Researcher: A leucine in a loop, right beside a glutamate, marks the site on this target, a MIP18 family-like domain-containing protein. The binder is a nanobody, numbered sequentially along its chain.

The target sequence is: MSDASPGDPAAPADSAVAAIDPDLLAALAEVLDPELGISIVDLGLVYRAEWTPEGIAVDMTTTAPTCPFGERMATQAKDALRRRFAETPRVHVRLLWDPPWSPERMTEAGRAALGWEPGAPLSDLLH

The starting nanobody is: EVQLVESGGGLVQPGGSLTLSCAASGFTIEFHWMAWYRQAPGKKRELVAGIFSEEIPMYMDSVKGRFTISRDNAKNSVYLQMNSLRAEDTAVYYCATRLRDPSADNGAVEPLWGQGTLVTVSS

Co-folded model of the target and the binder:
């Protein structure tokens, strides 16, 4: 079983405005999805990132429930947080697939990396 | 040596259909983003359709309902079924993925493109 545990008592994040601390998010931005090479932050994979009385709680997802890289990304997220916030007694990273991920969760930078903008021509964004 | 090779392009009348194929070699397409882009004369290359590793597709609005992207991991191939073709679908179609360069020290993930296959929709 990965370090991420489904069903932890941490509140589920099911909205775009769920508790996301900017310092925690910055630490998570270095974690890349191995399929796309795009930050998990830019792919919209982080559902929740907050300080709790126990330490740090992160809820994150993958682009698909059977993605073989989910545990690796969760481990890398945990490691990145521990490096940045070494004094924190507990770092919990939980993988969730409800709500399911969709491409609409990507940031503008994530969409630009794939050449995709909803409702706009994509040709200007390819690299 | 990694590469993508497209086939299936051609001349077709409006309302017709074509199936594009993309064969990958030098890597397995399982667990990779695979996509079709197109470039019409005088226009920039644009994403047409993409498919994530678990067969989650995404489509540009103008092709949704007409085009279907699919993958066959056993044949290491990606397909684009194009139906109800229109003149504005005329373009060179490119298969693409994103791969980590194994020779690079930092191993950045970069686009890999095929050579392209021409689709012409004309009366």

How do they meet?

Modeller: That leucine is the target's Leu36, touched by binder Trp33 in CDR1, Phe52 in CDR2 and Val109 in CDR3. Its neighbour Glu35 hydrogen-bonds to binder Ser53 and the backbone of Trp33. Every structure and outcome here is computed, and none is measured. Each round changes the best nanobody so far, the template.

Researcher: The first round pairs phenylalanine 31 to glutamate with methionine 58 to tyrosine. What happens?

Modeller: The modelled interaction gets much weaker, so the start remains the template. There, Phe31 in CDR1 rests on target Pro68 and Phe69, and Met58 in CDR2 on target Pro103 and Trp116. The variant cannot be placed reliably. Either nonpolar contact may suffer, but the two effects cannot be separated.

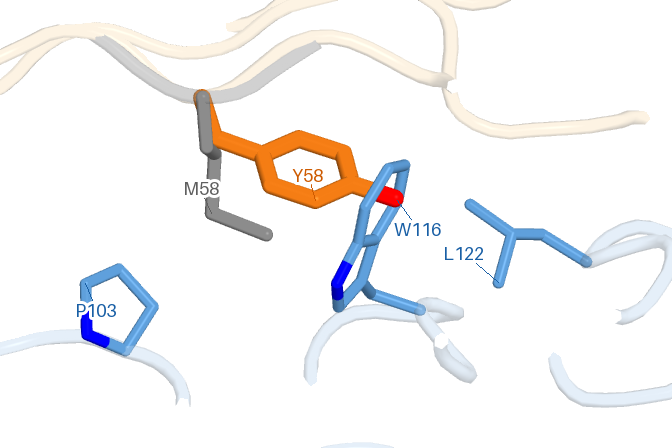
Methionine 58 to tyrosine is overlaid on the template pose, with the old side chain gray, the new one orange, and target Pro103, Trp116 and Leu122 blue. These views use one predicted model apiece and draw its polar contacts as dashes; the text counts only contacts that most of the models share.

Researcher: What about phenylalanine 52 to leucine?

Modeller: It is predicted to bind better and becomes the template. Leucine meets the same target residues as the ring, Leu36, Thr63 and Trp101, while the binder shifts position. A smaller hydrophobic side chain may let CDR2 settle more comfortably.

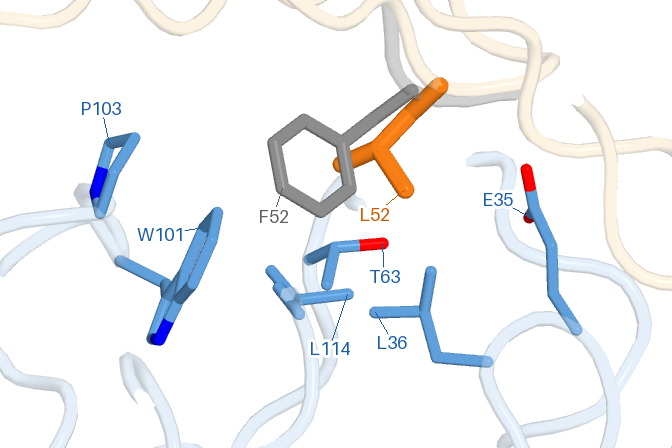
Phenylalanine 52 to leucine is shown with target Leu36, Thr63 and Trp101.

Researcher: And tryptophan 33 to phenylalanine?

Modeller: The predicted effect is neutral, and Trp33 stays. Both rings lie against target Glu35, Leu36 and Leu114, and the backbone hydrogen bond to Glu35 persists. The smaller ring apparently covers enough of this surface.

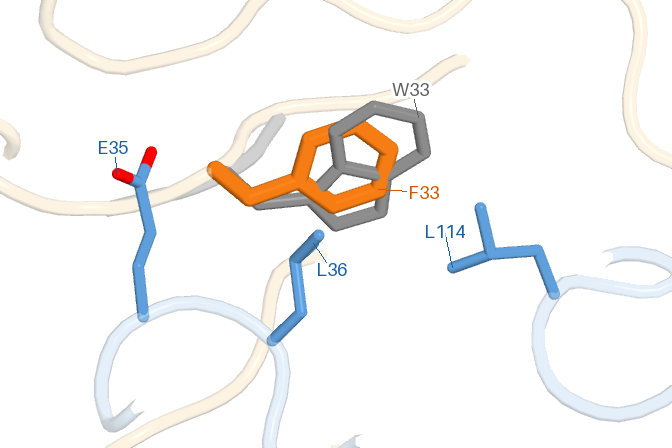
Tryptophan 33 to phenylalanine is shown with target Glu35, Leu36 and Leu114.

Researcher: How does alanine 108 to leucine fare, in CDR3?

Modeller: It is predicted to bind worse and is dropped. Alanine only grazes target Leu32, and leucine finds no lasting partner. Meanwhile, binder Val109 loses its hold on target Leu36 and Gly37, suggesting that the added bulk disturbs the loop.

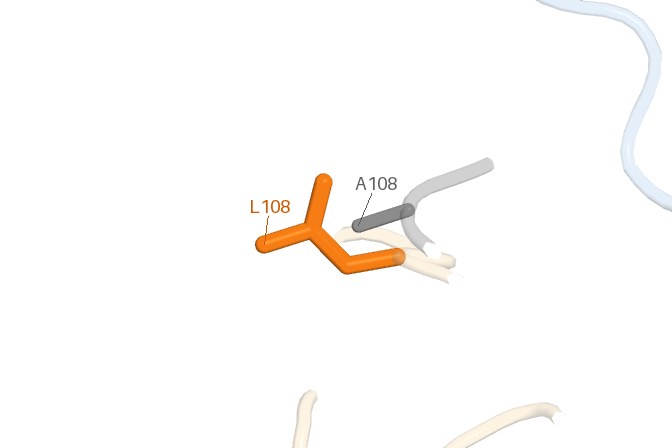
Alanine 108 to leucine is shown with no target residue near enough to draw.

Researcher: What does methionine 58 to alanine do?

Modeller: The predicted effect is strongly negative, so methionine stays. In the template it reaches target Trp101 and Pro103, whereas the variant has no dependable docked position. Alanine is probably too short to cover those rings.

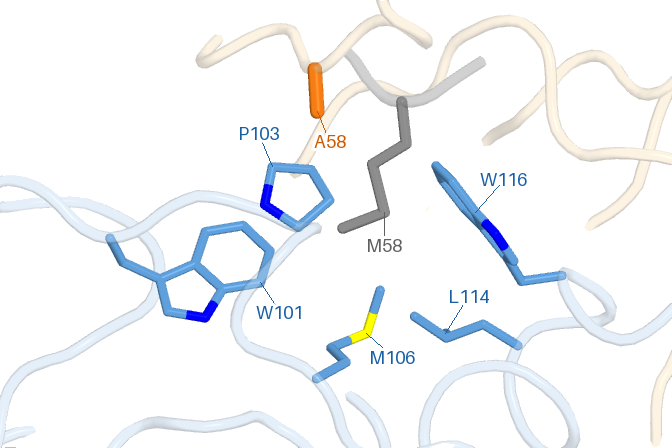
Methionine 58 to alanine appears beside target Trp101, Pro103 and Leu114.

Researcher: And arginine 100 to proline, in CDR3?

Modeller: The modelled interaction gets stronger, and Pro100 joins the template. Arginine leans on target Pro34, while proline makes no consistent contact. Elsewhere, binder Ile56 gains contact with target Pro103. Proline restricts the backbone and might steady a useful loop shape, though the local contacts do not explain the gain.

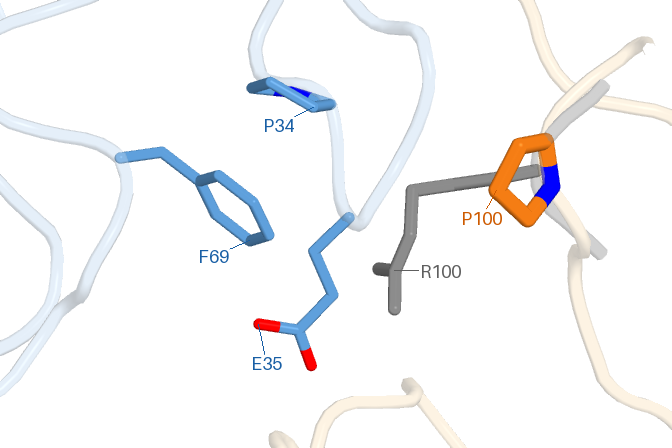
Arginine 100 to proline appears beside target Pro34, Glu35 and Phe69.

Researcher: What comes of glutamate 54 to glycine together with glutamate 55 to glycine?

Modeller: The predicted effect is positive, and both CDR2 changes carry forward. Glu54 hydrogen-bonds to target Thr63 and touches Ala64, but sits near the negative charge of target Glu35. Gly54 just brushes Ala64, and position 55 has no stable contact either way. The backbone of binder Asp105 also gains a hydrogen bond to target Arg72. Relief of charge repulsion is plausible, though neither change can be credited alone.

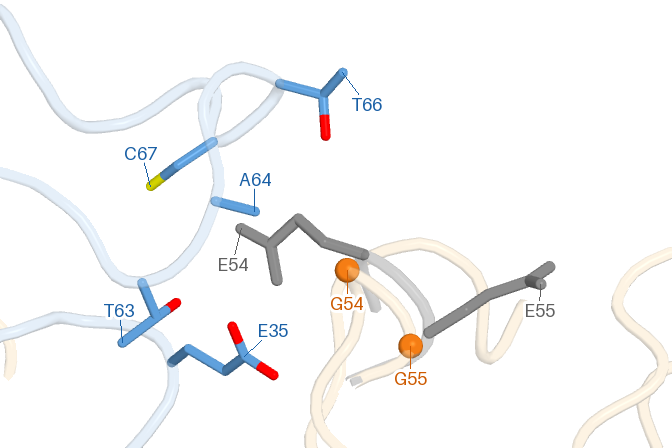
Glutamate 54 to glycine and glutamate 55 to glycine are shown with target Glu35, Thr63 and Ala64.

Researcher: What about leucine 52 to lysine?

Modeller: That variant is predicted to bind far worse, so Leu52 remains. Leucine nestles among target Leu36, Thr63 and Trp101, and with lysine no trustworthy arrangement emerges. Burying a charge in this largely nonpolar patch is the likely cost.

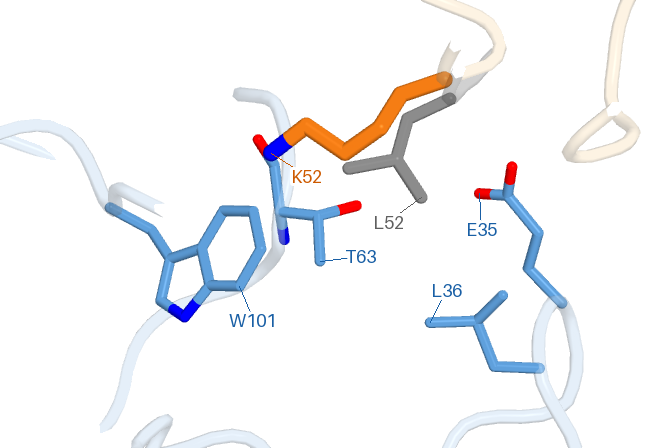
Leucine 52 to lysine is overlaid on the template pose near target Leu36, Thr63 and Trp101.

Researcher: And arginine 98 to leucine, in CDR3?

Modeller: The modelled interaction is about as strong as before, and the template keeps arginine. Its hydrogen bonds to the backbone of target Leu36 and Ala113 disappear, but leucine still presses against Leu36. Nonpolar contact seems able to make up for those bonds.

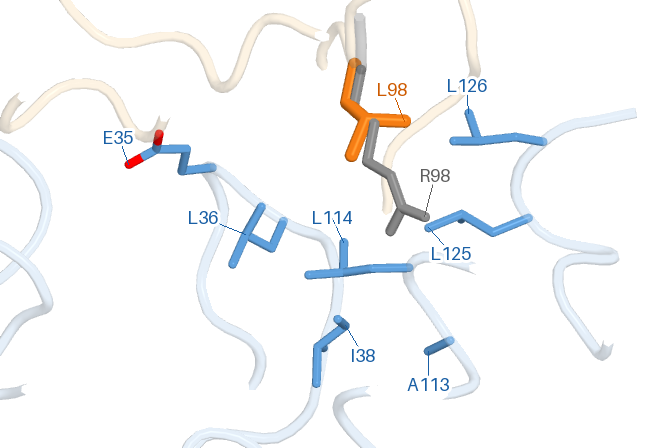
Arginine 98 to leucine is drawn with target Leu36, Ala113 and Leu114.

Researcher: How does tryptophan 33 to valine turn out?

Modeller: The predicted effect is large and negative, so it is set aside. Valine preserves the backbone hydrogen bond to target Glu35 and the contacts with Glu35 and Leu36, but falls short of Leu114. Since phenylalanine reaches Leu114 and is tolerated, spanning both target leucines appears to matter.

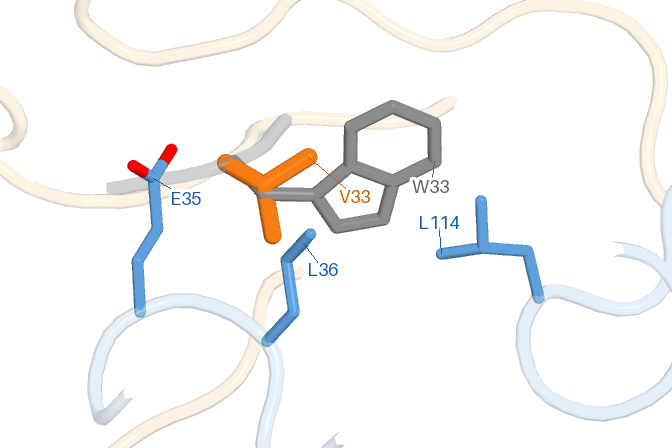
Tryptophan 33 to valine is drawn with target Glu35, Leu36 and Leu114.

Researcher: What does valine 109 to threonine do?

Modeller: The modelled interaction gets weaker, and valine stays. Valine fits against target Leu36 and Gly37. Threonine retains Gly37 but exchanges the Leu36 packing for a hydrogen bond to its backbone. The two have similar shapes, which suggests that a methyl group suits this spot better than a hydroxyl.

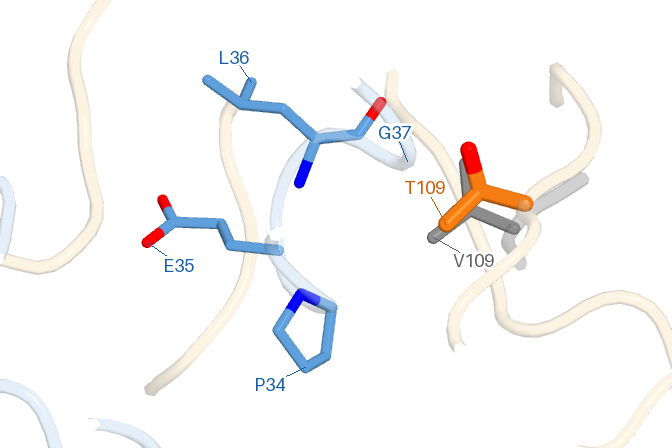
Valine 109 to threonine is shown with target Leu36 and Gly37.

Researcher: And glycine 54 to leucine?

Modeller: It is predicted to bind worse, leaving Gly54 in place. Where glycine skims target Ala64, leucine contacts both Ala64 and Cys67, but binder Phe31 comes away from target Pro68. The larger side chain may gain its contacts by displacing a more useful one.

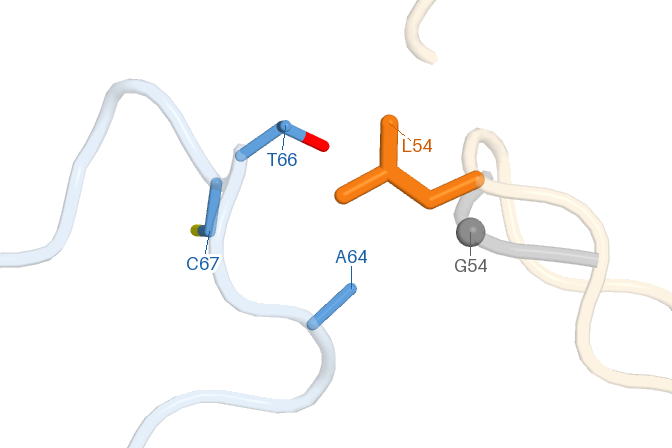
Glycine 54 to leucine appears beside target Ala64, Thr66 and Cys67.

Researcher: What about a round combining serine 53 to lysine with arginine 98 to isoleucine?

Modeller: The modelled interaction weakens sharply, and neither is kept. In the template, Ser53 hydrogen-bonds to target Glu35, and Arg98 to the backbone of target Leu36 and Ala113. The variant has no credible placement, so its contacts cannot tell us which change does the damage.

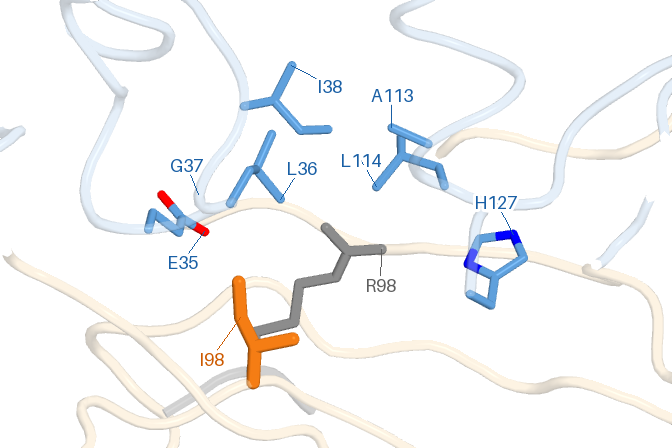
Arginine 98 to isoleucine is overlaid on the template pose near target Glu35, Leu36 and Ala113.

Researcher: How does valine 109 to serine fare?

Modeller: It is predicted to bind much worse and is discarded. Valine's packing against target Leu36 and Gly37 gives way to a hydrogen bond with the backbone of target Pro34. The binder shifts, losing the hydrogen bonds from its Arg98 to target Ala113 and from its Asp105 to target Arg72. Alongside threonine, this suggests that the penalty grows as nonpolar surface is removed.

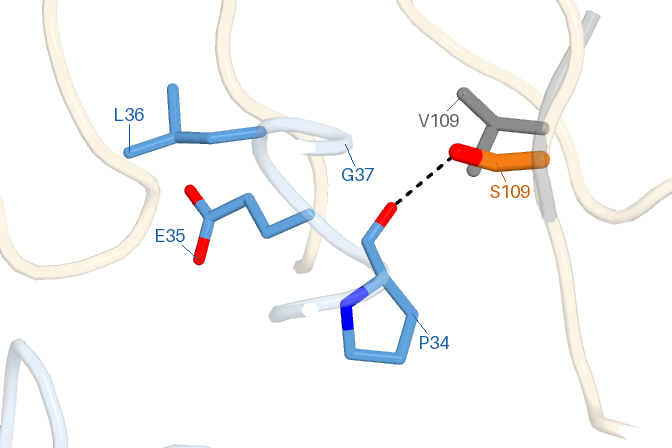
Valine 109 to serine is drawn with target Pro34, Leu36 and Gly37.

Researcher: And tryptophan 33 to phenylalanine together with arginine 98 to leucine?

Modeller: Predicted binding is about the same, so the template stands. Phe33 keeps tryptophan's contacts with target Glu35, Leu36 and Leu114, while Leu98 gives up arginine's hydrogen bonds but still touches Leu36. Each is tolerated alone, and combining them reveals no hidden cost.

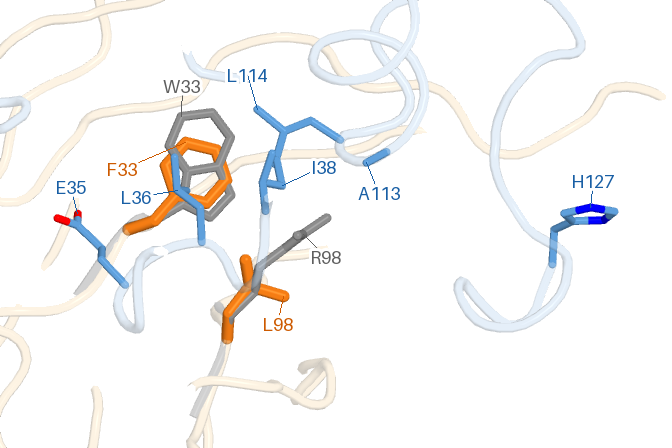
Tryptophan 33 to phenylalanine and arginine 98 to leucine are shown with target Glu35, Leu36, Ala113 and Leu114.

Researcher: What comes of serine 53 to tyrosine with valine 109 to isoleucine?

Modeller: The predicted effect is strongly negative, and both are dropped. Tyr53 keeps the backbone hydrogen bond to target Glu35 but loses serine's side-chain bond. It instead hydrogen-bonds to target Thr66 and lies along Thr66, Cys67 and Pro68. Ile109 holds target Gly37 but loses Leu36, and binder Asp105 loses its bond to target Arg72. The new contacts apparently cannot replace the old, though the blame cannot be assigned to either change.

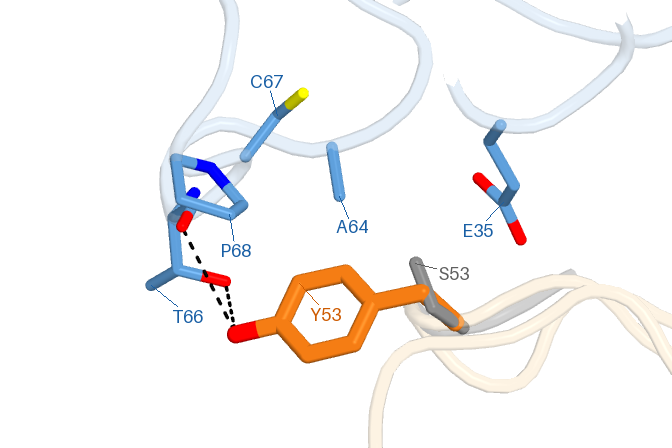
Serine 53 to tyrosine appears beside target Glu35, Thr66, Cys67 and Pro68.

Researcher: What does aspartate 105 to glycine do, in CDR3?

Modeller: The modelled interaction is essentially unchanged, and Asp105 stays. Its backbone hydrogen bond to target Arg72 fades to a glancing touch, while binder framework residue Tyr37 gains packing against target Leu114. Either that bond contributes little or the new contact offsets it.

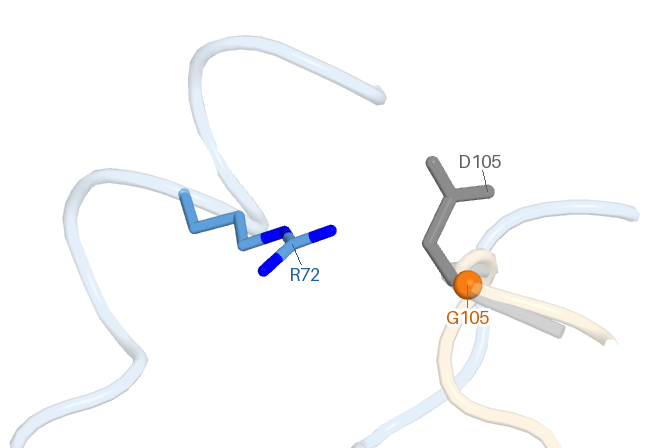
Aspartate 105 to glycine is shown with target Arg72.

Researcher: And arginine 98 to glutamine?

Modeller: The variant is predicted to bind far worse, so arginine remains. Glutamine only brushes target Glu35 and Leu36, despite a new hydrogen bond elsewhere, from the backbone of binder Asp105 to target Gln76. It offers neither arginine's hydrogen bonds nor the Leu36 packing that leucine preserves, which probably explains the difference.

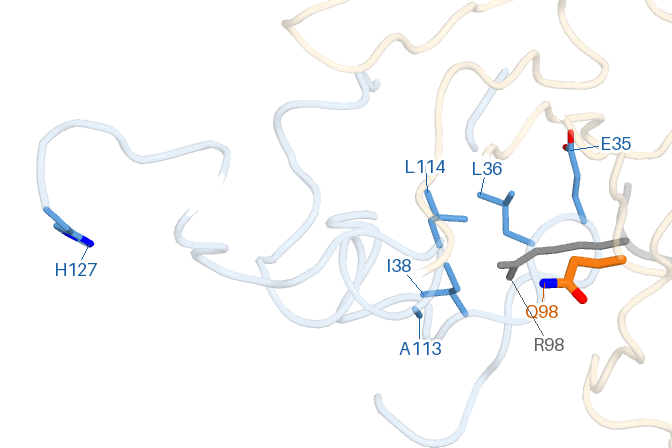
Arginine 98 to glutamine is drawn with target Glu35, Leu36 and Ala113.

Researcher: Which design comes out best overall?

Modeller: The one carrying phenylalanine 52 to leucine, glutamate 54 to glycine, glutamate 55 to glycine and arginine 100 to proline. It is predicted to bind far better than the start, and its interface is modelled with confidence.

Its sequence is: EVQLVESGGGLVQPGGSLTLSCAASGFTIEFHWMAWYRQAPGKKRELVAGILSGGIPMYMDSVKGRFTISRDNAKNSVYLQMNSLRAEDTAVYYCATRLPDPSADNGAVEPLWGQGTLVTVSS

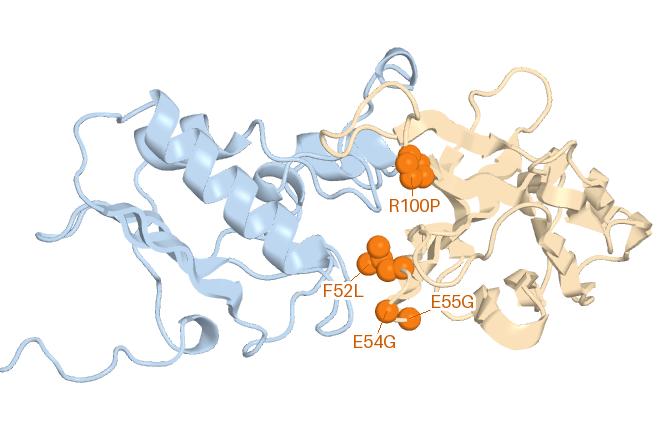
The whole final complex shows the target in pale blue and the binder in pale orange, with side chains that differ from the start as orange spheres.

Researcher: So what does this target want from a binder?

Modeller: The predictions favor nonpolar cover around target Leu36. On the binder, that means an aromatic ring at 33 that also reaches target Leu114, leucine at 52, valine at 109, and arginine or leucine at 98. Binder Met58 extends the cover to target Trp101 and Pro103, alongside Ile56.

Around target Glu35, the favored design keeps hydrogen bonds from binder Ser53 and the Trp33 backbone, although no round changes Ser53 alone. The predictions also prefer a glycine pair to a glutamate pair at binder positions 54 and 55, and proline to arginine at 100.

They disfavor lysine at 52, short side chains at 33 and 58, leucine's bulk at 54 and 108, glutamine at 98 and hydroxyl groups at 109. In these models, a new hydrogen bond does not repay the loss of packing against target Leu36.